Target: a flagellar protein from Paenibacillus.

Target sequence: MTLCNCERCGQLFITKFEKRCKACSQLQLNESHKVKDFVRNHPHATLIEVYHQTGVSLKTIKELMRA

Starting nanobody binder, numbered sequentially along its chain: AVQLQASGGGFVQPGGSLRLSCAASGFTFSSYNMGWFRQAPGKEREFVSAINLLLGLTYYADSVKGRFTISRDNSKNTVYLQMNSLRAEDTATYYCARRRPDSTDVWPREPDYDVWGQGTQVTVSS

The predicted pose of the binder on its target:
Amino acid sequence: MTLCNCERCGQLFITKFEKRCKACSQLQLNESHKVKDFVRNHPHATLIEVYHQTGVSLKTIKELMRA
Amino acid sequence: AVQLQASGGGFVQPGGSLRLSCAASGFTFSSYNMGWFRQAPGKEREFVSAINLLLGLTYYADSVKGRFTISRDNSKNTVYLQMNSLRAEDTATYYCARRRPDSTDVWPREPDYDVWGQGTQVTVSS
Repeated sequence: MTLCNCERCGQLFITKFEKRCKACSQLQLNESHKVKDFVRNHPHATLIEVYHQTGVSLKTIKELMRA
Repeated sequence: AVQLQASGGGFVQPGGSLRLSCAASGFTFSSYNMGWFRQAPGKEREFVSAINLLLGLTYYADSVKGRFTISRDNSKNTVYLQMNSLRAEDTATYYCARRRPDSTDVWPREPDYDVWGQGTQVTVSS
């Protein structure tokens, strides 16, 4: 267990494995569900369309699609 | 060295099944999106299927949807393509490929892929 900065919000938190604090991990899960649901129904959508329809930032959408 | 090794091809009758495997080495397999393409003689290589790592989304060409299933096993550094209800038009060399991390499109496109396997032949004939 070490003290780490959350990669999303910068807050310090104690973790063994996690890169995000609990709040940002929950936000990421919610965003992932929104993007996944939209893309499943619109697999040819552009990233801009995903952004406009889900409200999830382009940065987050790109992270979800890349990895 | 970065390598993808496709296997599992063969001769099969129409209506039959095959499972293709693609073993990866030389890179962190669990960090990459993967896909399958195929090329019949005299035709351009075409998209078959892809799997997105983080979202768990799977993509299929319309011609194979409902018959093929892509999956991955990160503990074995392997991506699979289960091919059911095979047809003569499925005859092709099947290639696995690794998607570049900087790809920006939702739908997988061939230029997005930077590492390619040698391919495995699938022949569907009565």

Every structure and binding outcome here comes from computation rather than measurement.

## Variant 1: position 55

Does the binder with L to T at position 55 bind more tightly than the starting design? No, predicted binding is weaker. In the binder's CDR2 loop, L55 rests against target S32 and L64, and its backbone hydrogen-bonds to target K36. The variant has no reliable pose, but threonine is plausibly too short and polar to replace that packing.

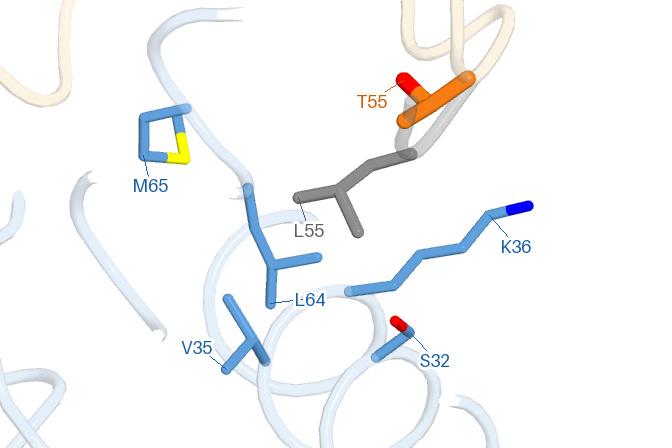
L to T at position 55, with the old side chain gray, the new one orange and target residues, including S32, K36 and L64, blue. Dashes in these pictures mark polar contacts in a single prediction; the text goes by what most predictions agree on, which may be fewer bonds.

## Variant 2: position 104

How does T to W at position 104 affect the favorability of binding? It is predicted to be essentially unaffected. The binder's T104, in CDR3, only grazes target L47, so there may be little to lose. Where tryptophan would sit is uncertain, and the starting design remains the incumbent.

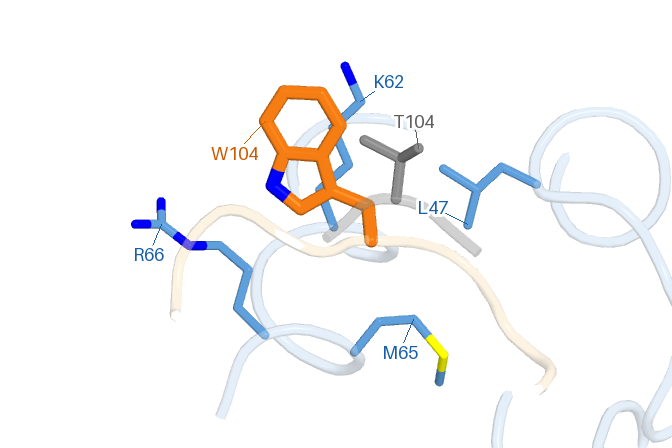
T to W at position 104, with target L47, K62, M65 and R66.

## Variant 3: position 33

If N to L at position 33 were the only change, would binding remain the same? No, it is expected to decrease. The binder's N33, in CDR1, hydrogen-bonds to the target backbone at M65 and R66. Leucine is similar in size but has no amide to make those bonds, a likely explanation even without a dependable model of the variant.

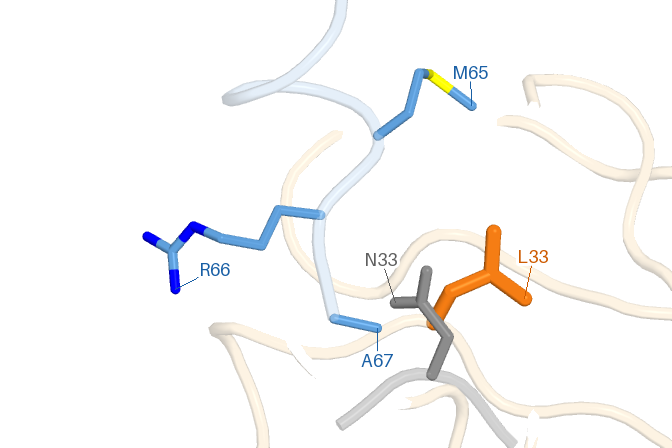
N to L at position 33, with target M65, R66 and A67.

## Variant 4: positions 53, 55, 59 and 107

Does combining L to R at position 53, L to M at 55, Y to G at 59 and W to L at 107 tighten binding? No, computed binding is weaker. In the incumbent, L53 meets target A67, L55 meets target S32 and L64, Y59 covers target V39 and P43, and W107 lies against target P43 and H44. Losing the aromatic rings may cost packing, but the new pose is uncertain and no single substitution can be blamed.

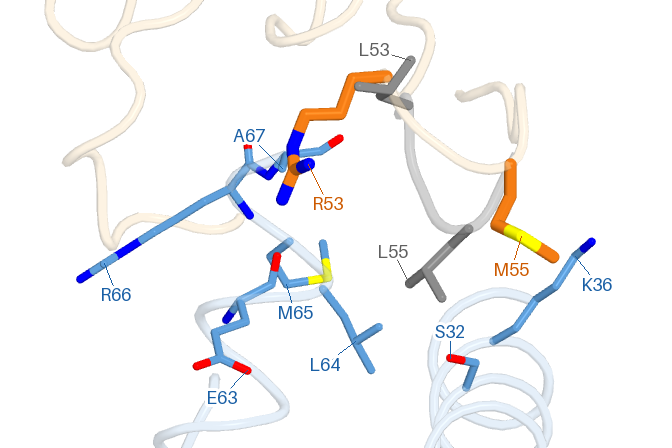
L to M at position 55 and L to R at 53, overlaid on the incumbent's pose, with target S32, L64 and A67.

## Variant 5: position 57

What does L to Y at position 57 do to the favorability of binding? The prediction is that it goes down. The binder's L57, in CDR2, nestles against K36, V39 and R40 on a target helix. A rigid ring may fit there less well than leucine, though the variant cannot be placed with confidence.

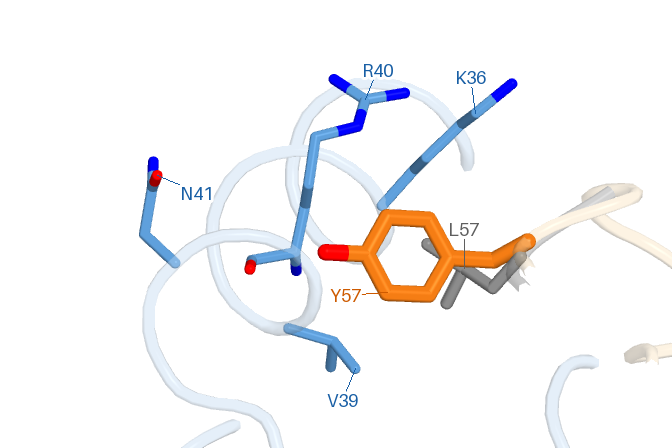
L to Y at position 57, overlaid on the incumbent's pose, with target K36, V39 and R40.

## Variant 6: position 57

Would binding stay the same with only L to Q at position 57? No, it is predicted to decrease, and again no trustworthy pose emerges. Target V39 and the hydrocarbon stems of K36 and R40 offer a nonpolar surface. Since both glutamine and tyrosine fall short, leucine's shape and hydrophobicity probably both matter.

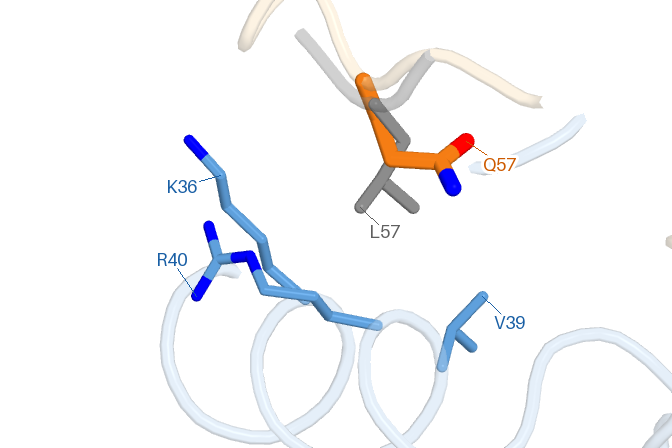
L to Q at position 57, overlaid on the incumbent's pose, with target K36, V39 and R40.

## Variant 7: position 54

Does the variant with L to V at position 54 bind more tightly than the incumbent? Yes, it is predicted to, and it becomes the incumbent. In CDR2, leucine contacts target L64 and A67, whereas valine contacts L64 and R66.

Elsewhere, binder L53 leaves target A67 and binder L55 gains packing against target K36. Backbone-to-backbone hydrogen bonds also form from binder T104 to target L47 and from binder V106 to target A45. The shorter side chain may let CDR3 settle closer.

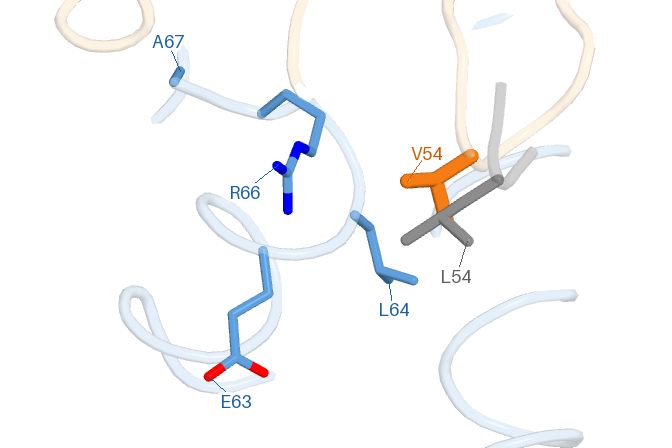
L to V at position 54, with target L64, R66 and A67.

## Variant 8: position 53

How is the favorability of binding affected by L to A at position 53? It goes up in the prediction, and A53 joins V54 in the incumbent. Binder L53 now presses against target R66, which alanine scarcely reaches. Less contact does not itself explain a gain, although trimming the side chain may relieve crowding near the target's C terminus.

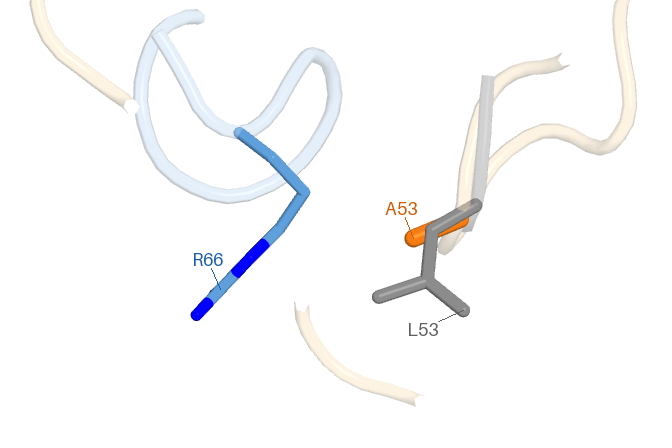
L to A at position 53, with target R66.

## Variant 9: position 103

If S to R at position 103 were the only difference, would binding hold steady? No, it is expected to fall sharply. In CDR3, serine skims target L47 and A67, while arginine skims M65 and R66.

Some contacts appear, including binder T104 against target K62. However, T104 loses its backbone bond to target L47, and binder S31 and V54 lose their hold on target R66. A long, positive side chain near R66 may unsettle the loop.

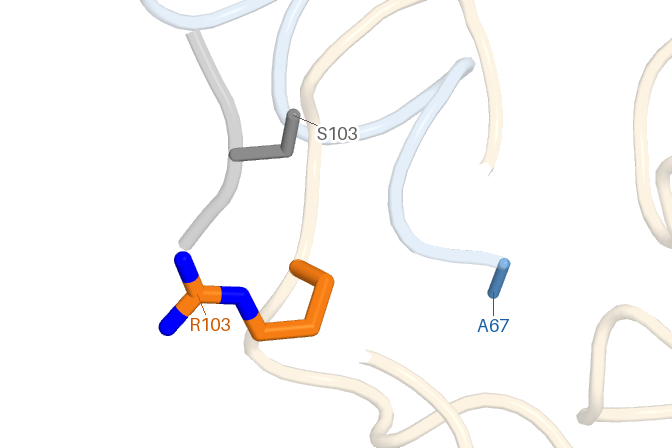
S to R at position 103, with target A67.

## Variant 10: position 107

Does W to L at position 107 give a tighter binder? No, modelled binding is far weaker. The binder's W107 lies against target loop residues P43 and H44 and shares a backbone hydrogen bond with P43. Leucine keeps no lasting contact, suggesting that the broad indole ring holds this part of CDR3 in place.

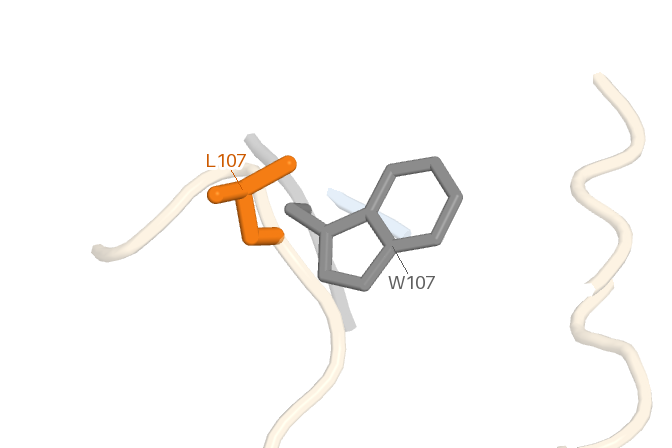
W to L at position 107, with the old binder overlaid on the new pose and no target residue near enough to draw.

## Variant 11: position 33

How does the favorability of binding respond to N to Q at position 33? It is predicted to drop steeply. The incumbent's N33 hydrogen-bonds to the backbone of target M65. Glutamine keeps the amide but holds it a carbon farther out, so reach may matter as much as chemistry. No reliable pose is available to confirm this.

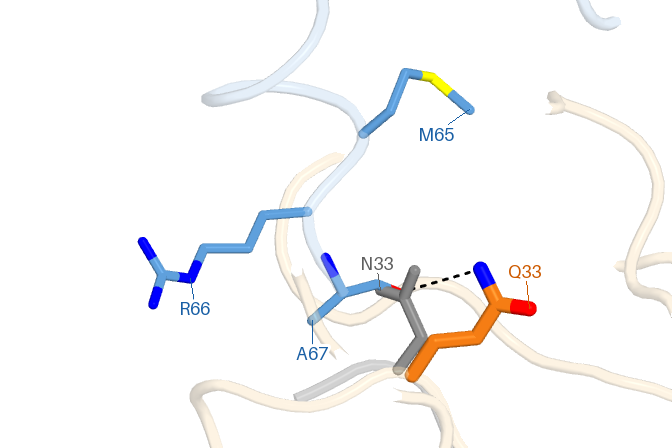
N to Q at position 33, with target M65, R66 and A67.

## Variant 12: positions 31, 52, 54 and 102

Would binding be unchanged by S to Q at position 31, N to V at 52, V to Q at 54 and D to F at 102? No, computed binding decreases greatly. Binder residue 31 loses its backbone hydrogen bond to target R66, and residue 54 keeps target R66 but loses L64. Binder V52 gains packing on target M65, while F102, like the aspartate, hardly meets target A67. The losses may outweigh the gains, but the substitutions' effects cannot be separated.

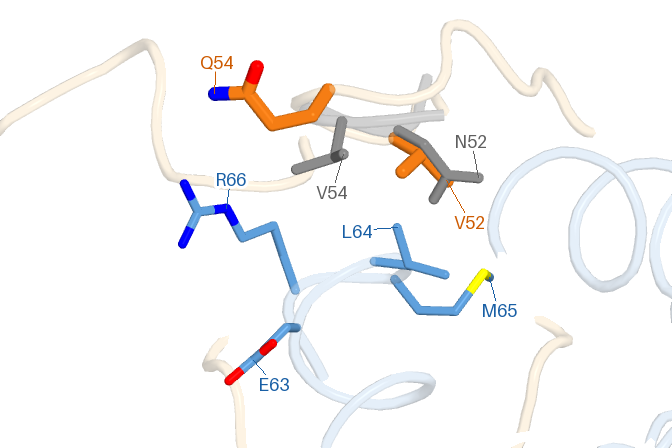
V to Q at position 54 and N to V at 52, with target L64, M65 and R66.

## Variant 13: positions 31, 59, 103 and 104

Is binding tighter with S to N at position 31, Y to F at 59, S to Y at 103 and T to S at 104? Yes, it is predicted to be, and all four substitutions enter the incumbent.

Where serine made only glancing contact, binder Y103 spreads across target M65, R66 and A67 and hydrogen-bonds to the M65 backbone. Binder F59 sits against target V39 and P43, which the previous incumbent's tyrosine only brushes, and binder L57 regains target R40. Binder S104 keeps the backbone bond to target L47, while N31 loses the one to target R66. The added aromatic packing is a plausible cause, but the credit belongs to the set.

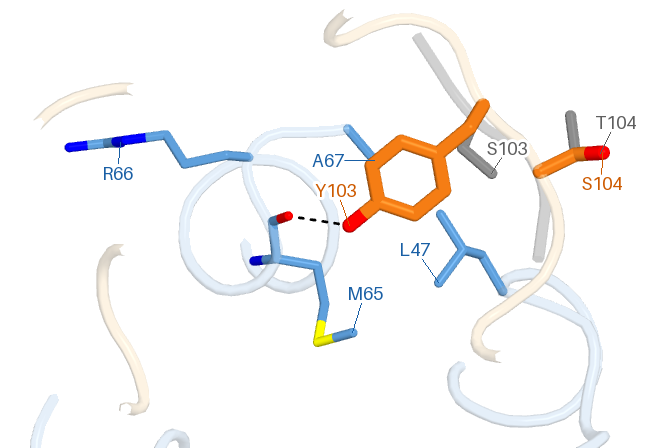
S to Y at position 103 and T to S at 104, with target L47, M65, R66 and A67.

## Variant 14: position 33

What happens to the favorability of binding with N to W at position 33? It goes far down in the prediction. Tryptophan retains a hydrogen bond to the target's M65 backbone and adds packing on M65, R66 and A67. Binder A53 also gains target A67, but binder V54, L57 and Y103 lose packing on target R66, R40 and A67, respectively. The large ring may make its contacts at the expense of more useful ones.

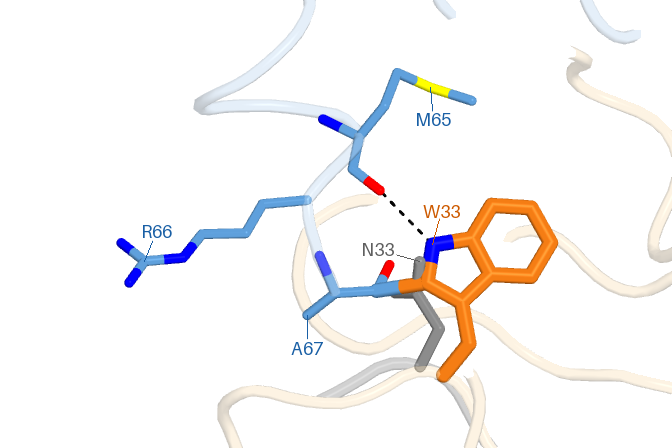
N to W at position 33, with target M65, R66 and A67.

## Variant 15: positions 59, 101, 103 and 107

Would binding remain the same after F to Y at position 59, P to E at 101, Y to A at 103 and W to A at 107? No, a large decrease is predicted. The pose shifts, taking binder residue 59 from target V39 and P43 over to M65, R66 and A67. Binder E101 and A103 make backbone hydrogen bonds to target R66, but the packing of binder residues 54, 103 and 107 disappears. Removing the CDR3 rings may free the binder to slide, though this variant isolates no cause.

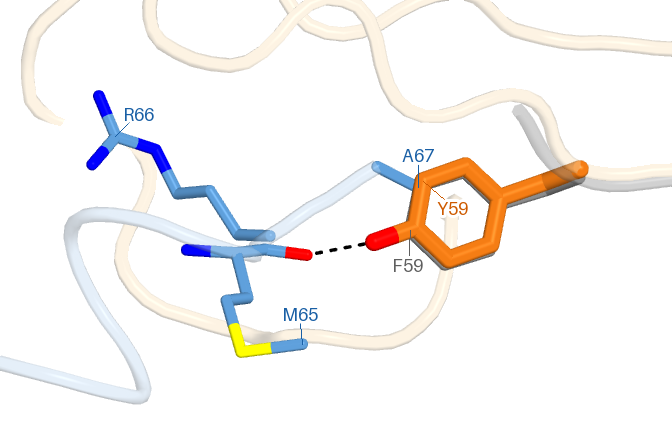
F to Y at position 59, with the old binder overlaid on the new pose, beside target M65, R66 and A67.

## Variant 16: position 104

Does S to T at position 104 tighten binding? No, predicted binding is essentially unchanged, and the incumbent keeps serine. Both residues bond backbone to backbone with target L47, an interaction that does not need threonine's extra methyl group. This suggests that the gain in variant 13 comes from among its other substitutions.

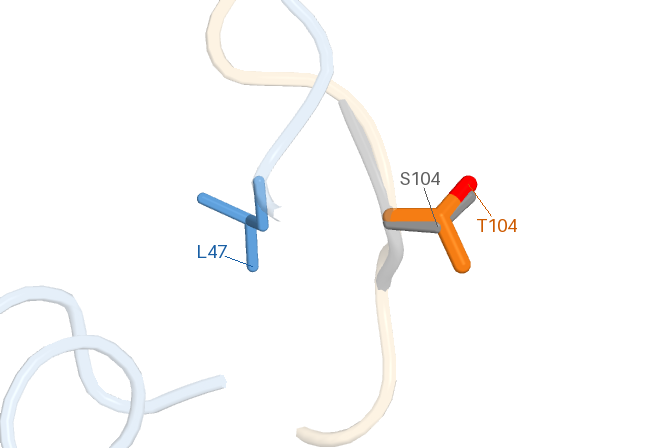
S to T at position 104, with target L47.

## Variant 17: positions 52, 53, 55 and 105

How do N to T at position 52, A to M at 53, L to E at 55 and D to L at 105 affect the favorability of binding? It is computed to fall greatly. Binder N52, A53 and D105 touch the target only lightly, whereas L55 leans on target S32 and L64. A charge beside L64 could be costly, as could renewed bulk at 53, but the pose is unresolved and neither effect is isolated.

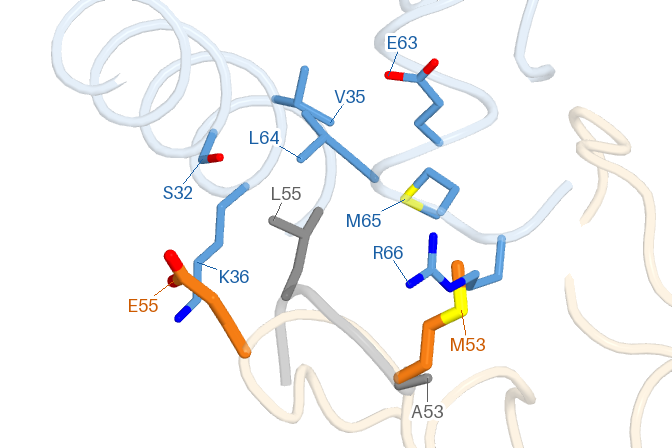
L to E at position 55 and A to M at 53, overlaid on the incumbent's pose, with target S32, K36, L64 and R66.

## Variant 18: positions 57, 102, 103 and 104

Would binding stay level with L to A at position 57, D to R at 102, Y to S at 103 and S to D at 104? No, it is expected to weaken sharply. Shrinking binder L57 and Y103 would presumably strip packing from both the target helix around V39 and the stretch from M65 to A67. The charge changes near target A67 and L47 may also contribute, and no credible pose helps to tell these effects apart.

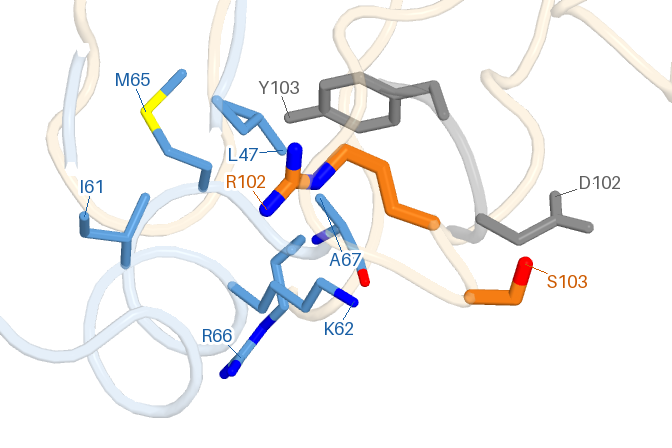
Y to S at position 103 and D to R at 102, overlaid on the incumbent's pose, with target M65, R66 and A67.

## Variant 19: position 102

Does the variant with D to I at position 102 bind more tightly than the incumbent? No, predicted binding is much weaker. Binder D102 only grazes target A67 and the variant's placement is uncertain, so the contacts do not explain the loss. Aspartate might support the shape of CDR3.

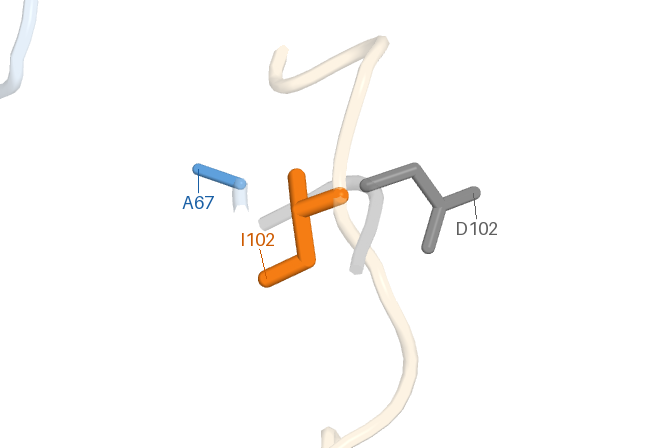
D to I at position 102, overlaid on the incumbent's pose, with target A67.

## What the predictions favor

The best design overall is variant 13: AVQLQASGGGFVQPGGSLRLSCAASGFTFSNYNMGWFRQAPGKEREFVSAINAVLGLTFYADSVKGRFTISRDNSKNTVYLQMNSLRAEDTATYYCARRRPDYSDVWPREPDYDVWGQGTQVTVSS

It carries S to N at position 31, L to A at 53, L to V at 54, Y to F at 59, S to Y at 103 and T to S at 104. Its predicted binding is far better than the starting design's, and its interface is modelled with moderate confidence.

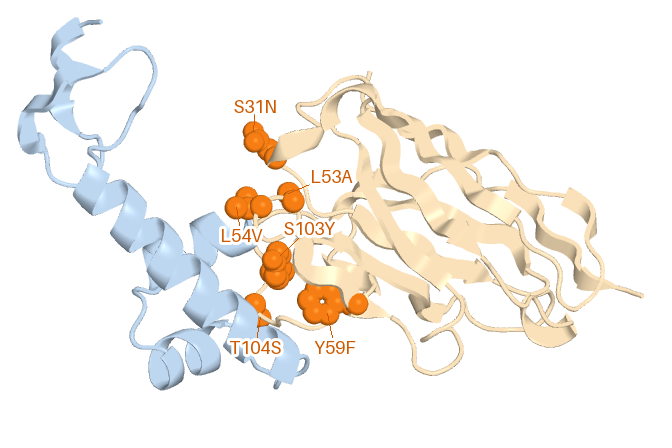
The final complex, with the target pale blue, the binder pale orange and side chains that differ from the start as orange spheres.

Against the target's helices, the predictions favor nonpolar CDR2 side chains of closely matched size: valine at 54 and leucine at 55 beside target L64, and leucine at 57 against target K36, V39 and R40. Small alanine is preferred to leucine at binder position 53.

Aromatic rings cover the rest, with binder W107 on target P43 and H44, binder F59 on target V39 and P43, and binder Y103 on the target's C terminus. The support for F59 and Y103 comes only from combined substitutions. Binder N33 hydrogen-bonds to the target's M65 backbone, while binder residues 104, 106 and 107 pair backbone to backbone with target L47, A45 and P43. Serine or threonine serves at 104, and V106 adds nonpolar packing.

The predictions argue against replacing binder N33 with leucine, glutamine or tryptophan, making 55 or 57 more polar, shrinking W107, or placing arginine at 103 or isoleucine at 102.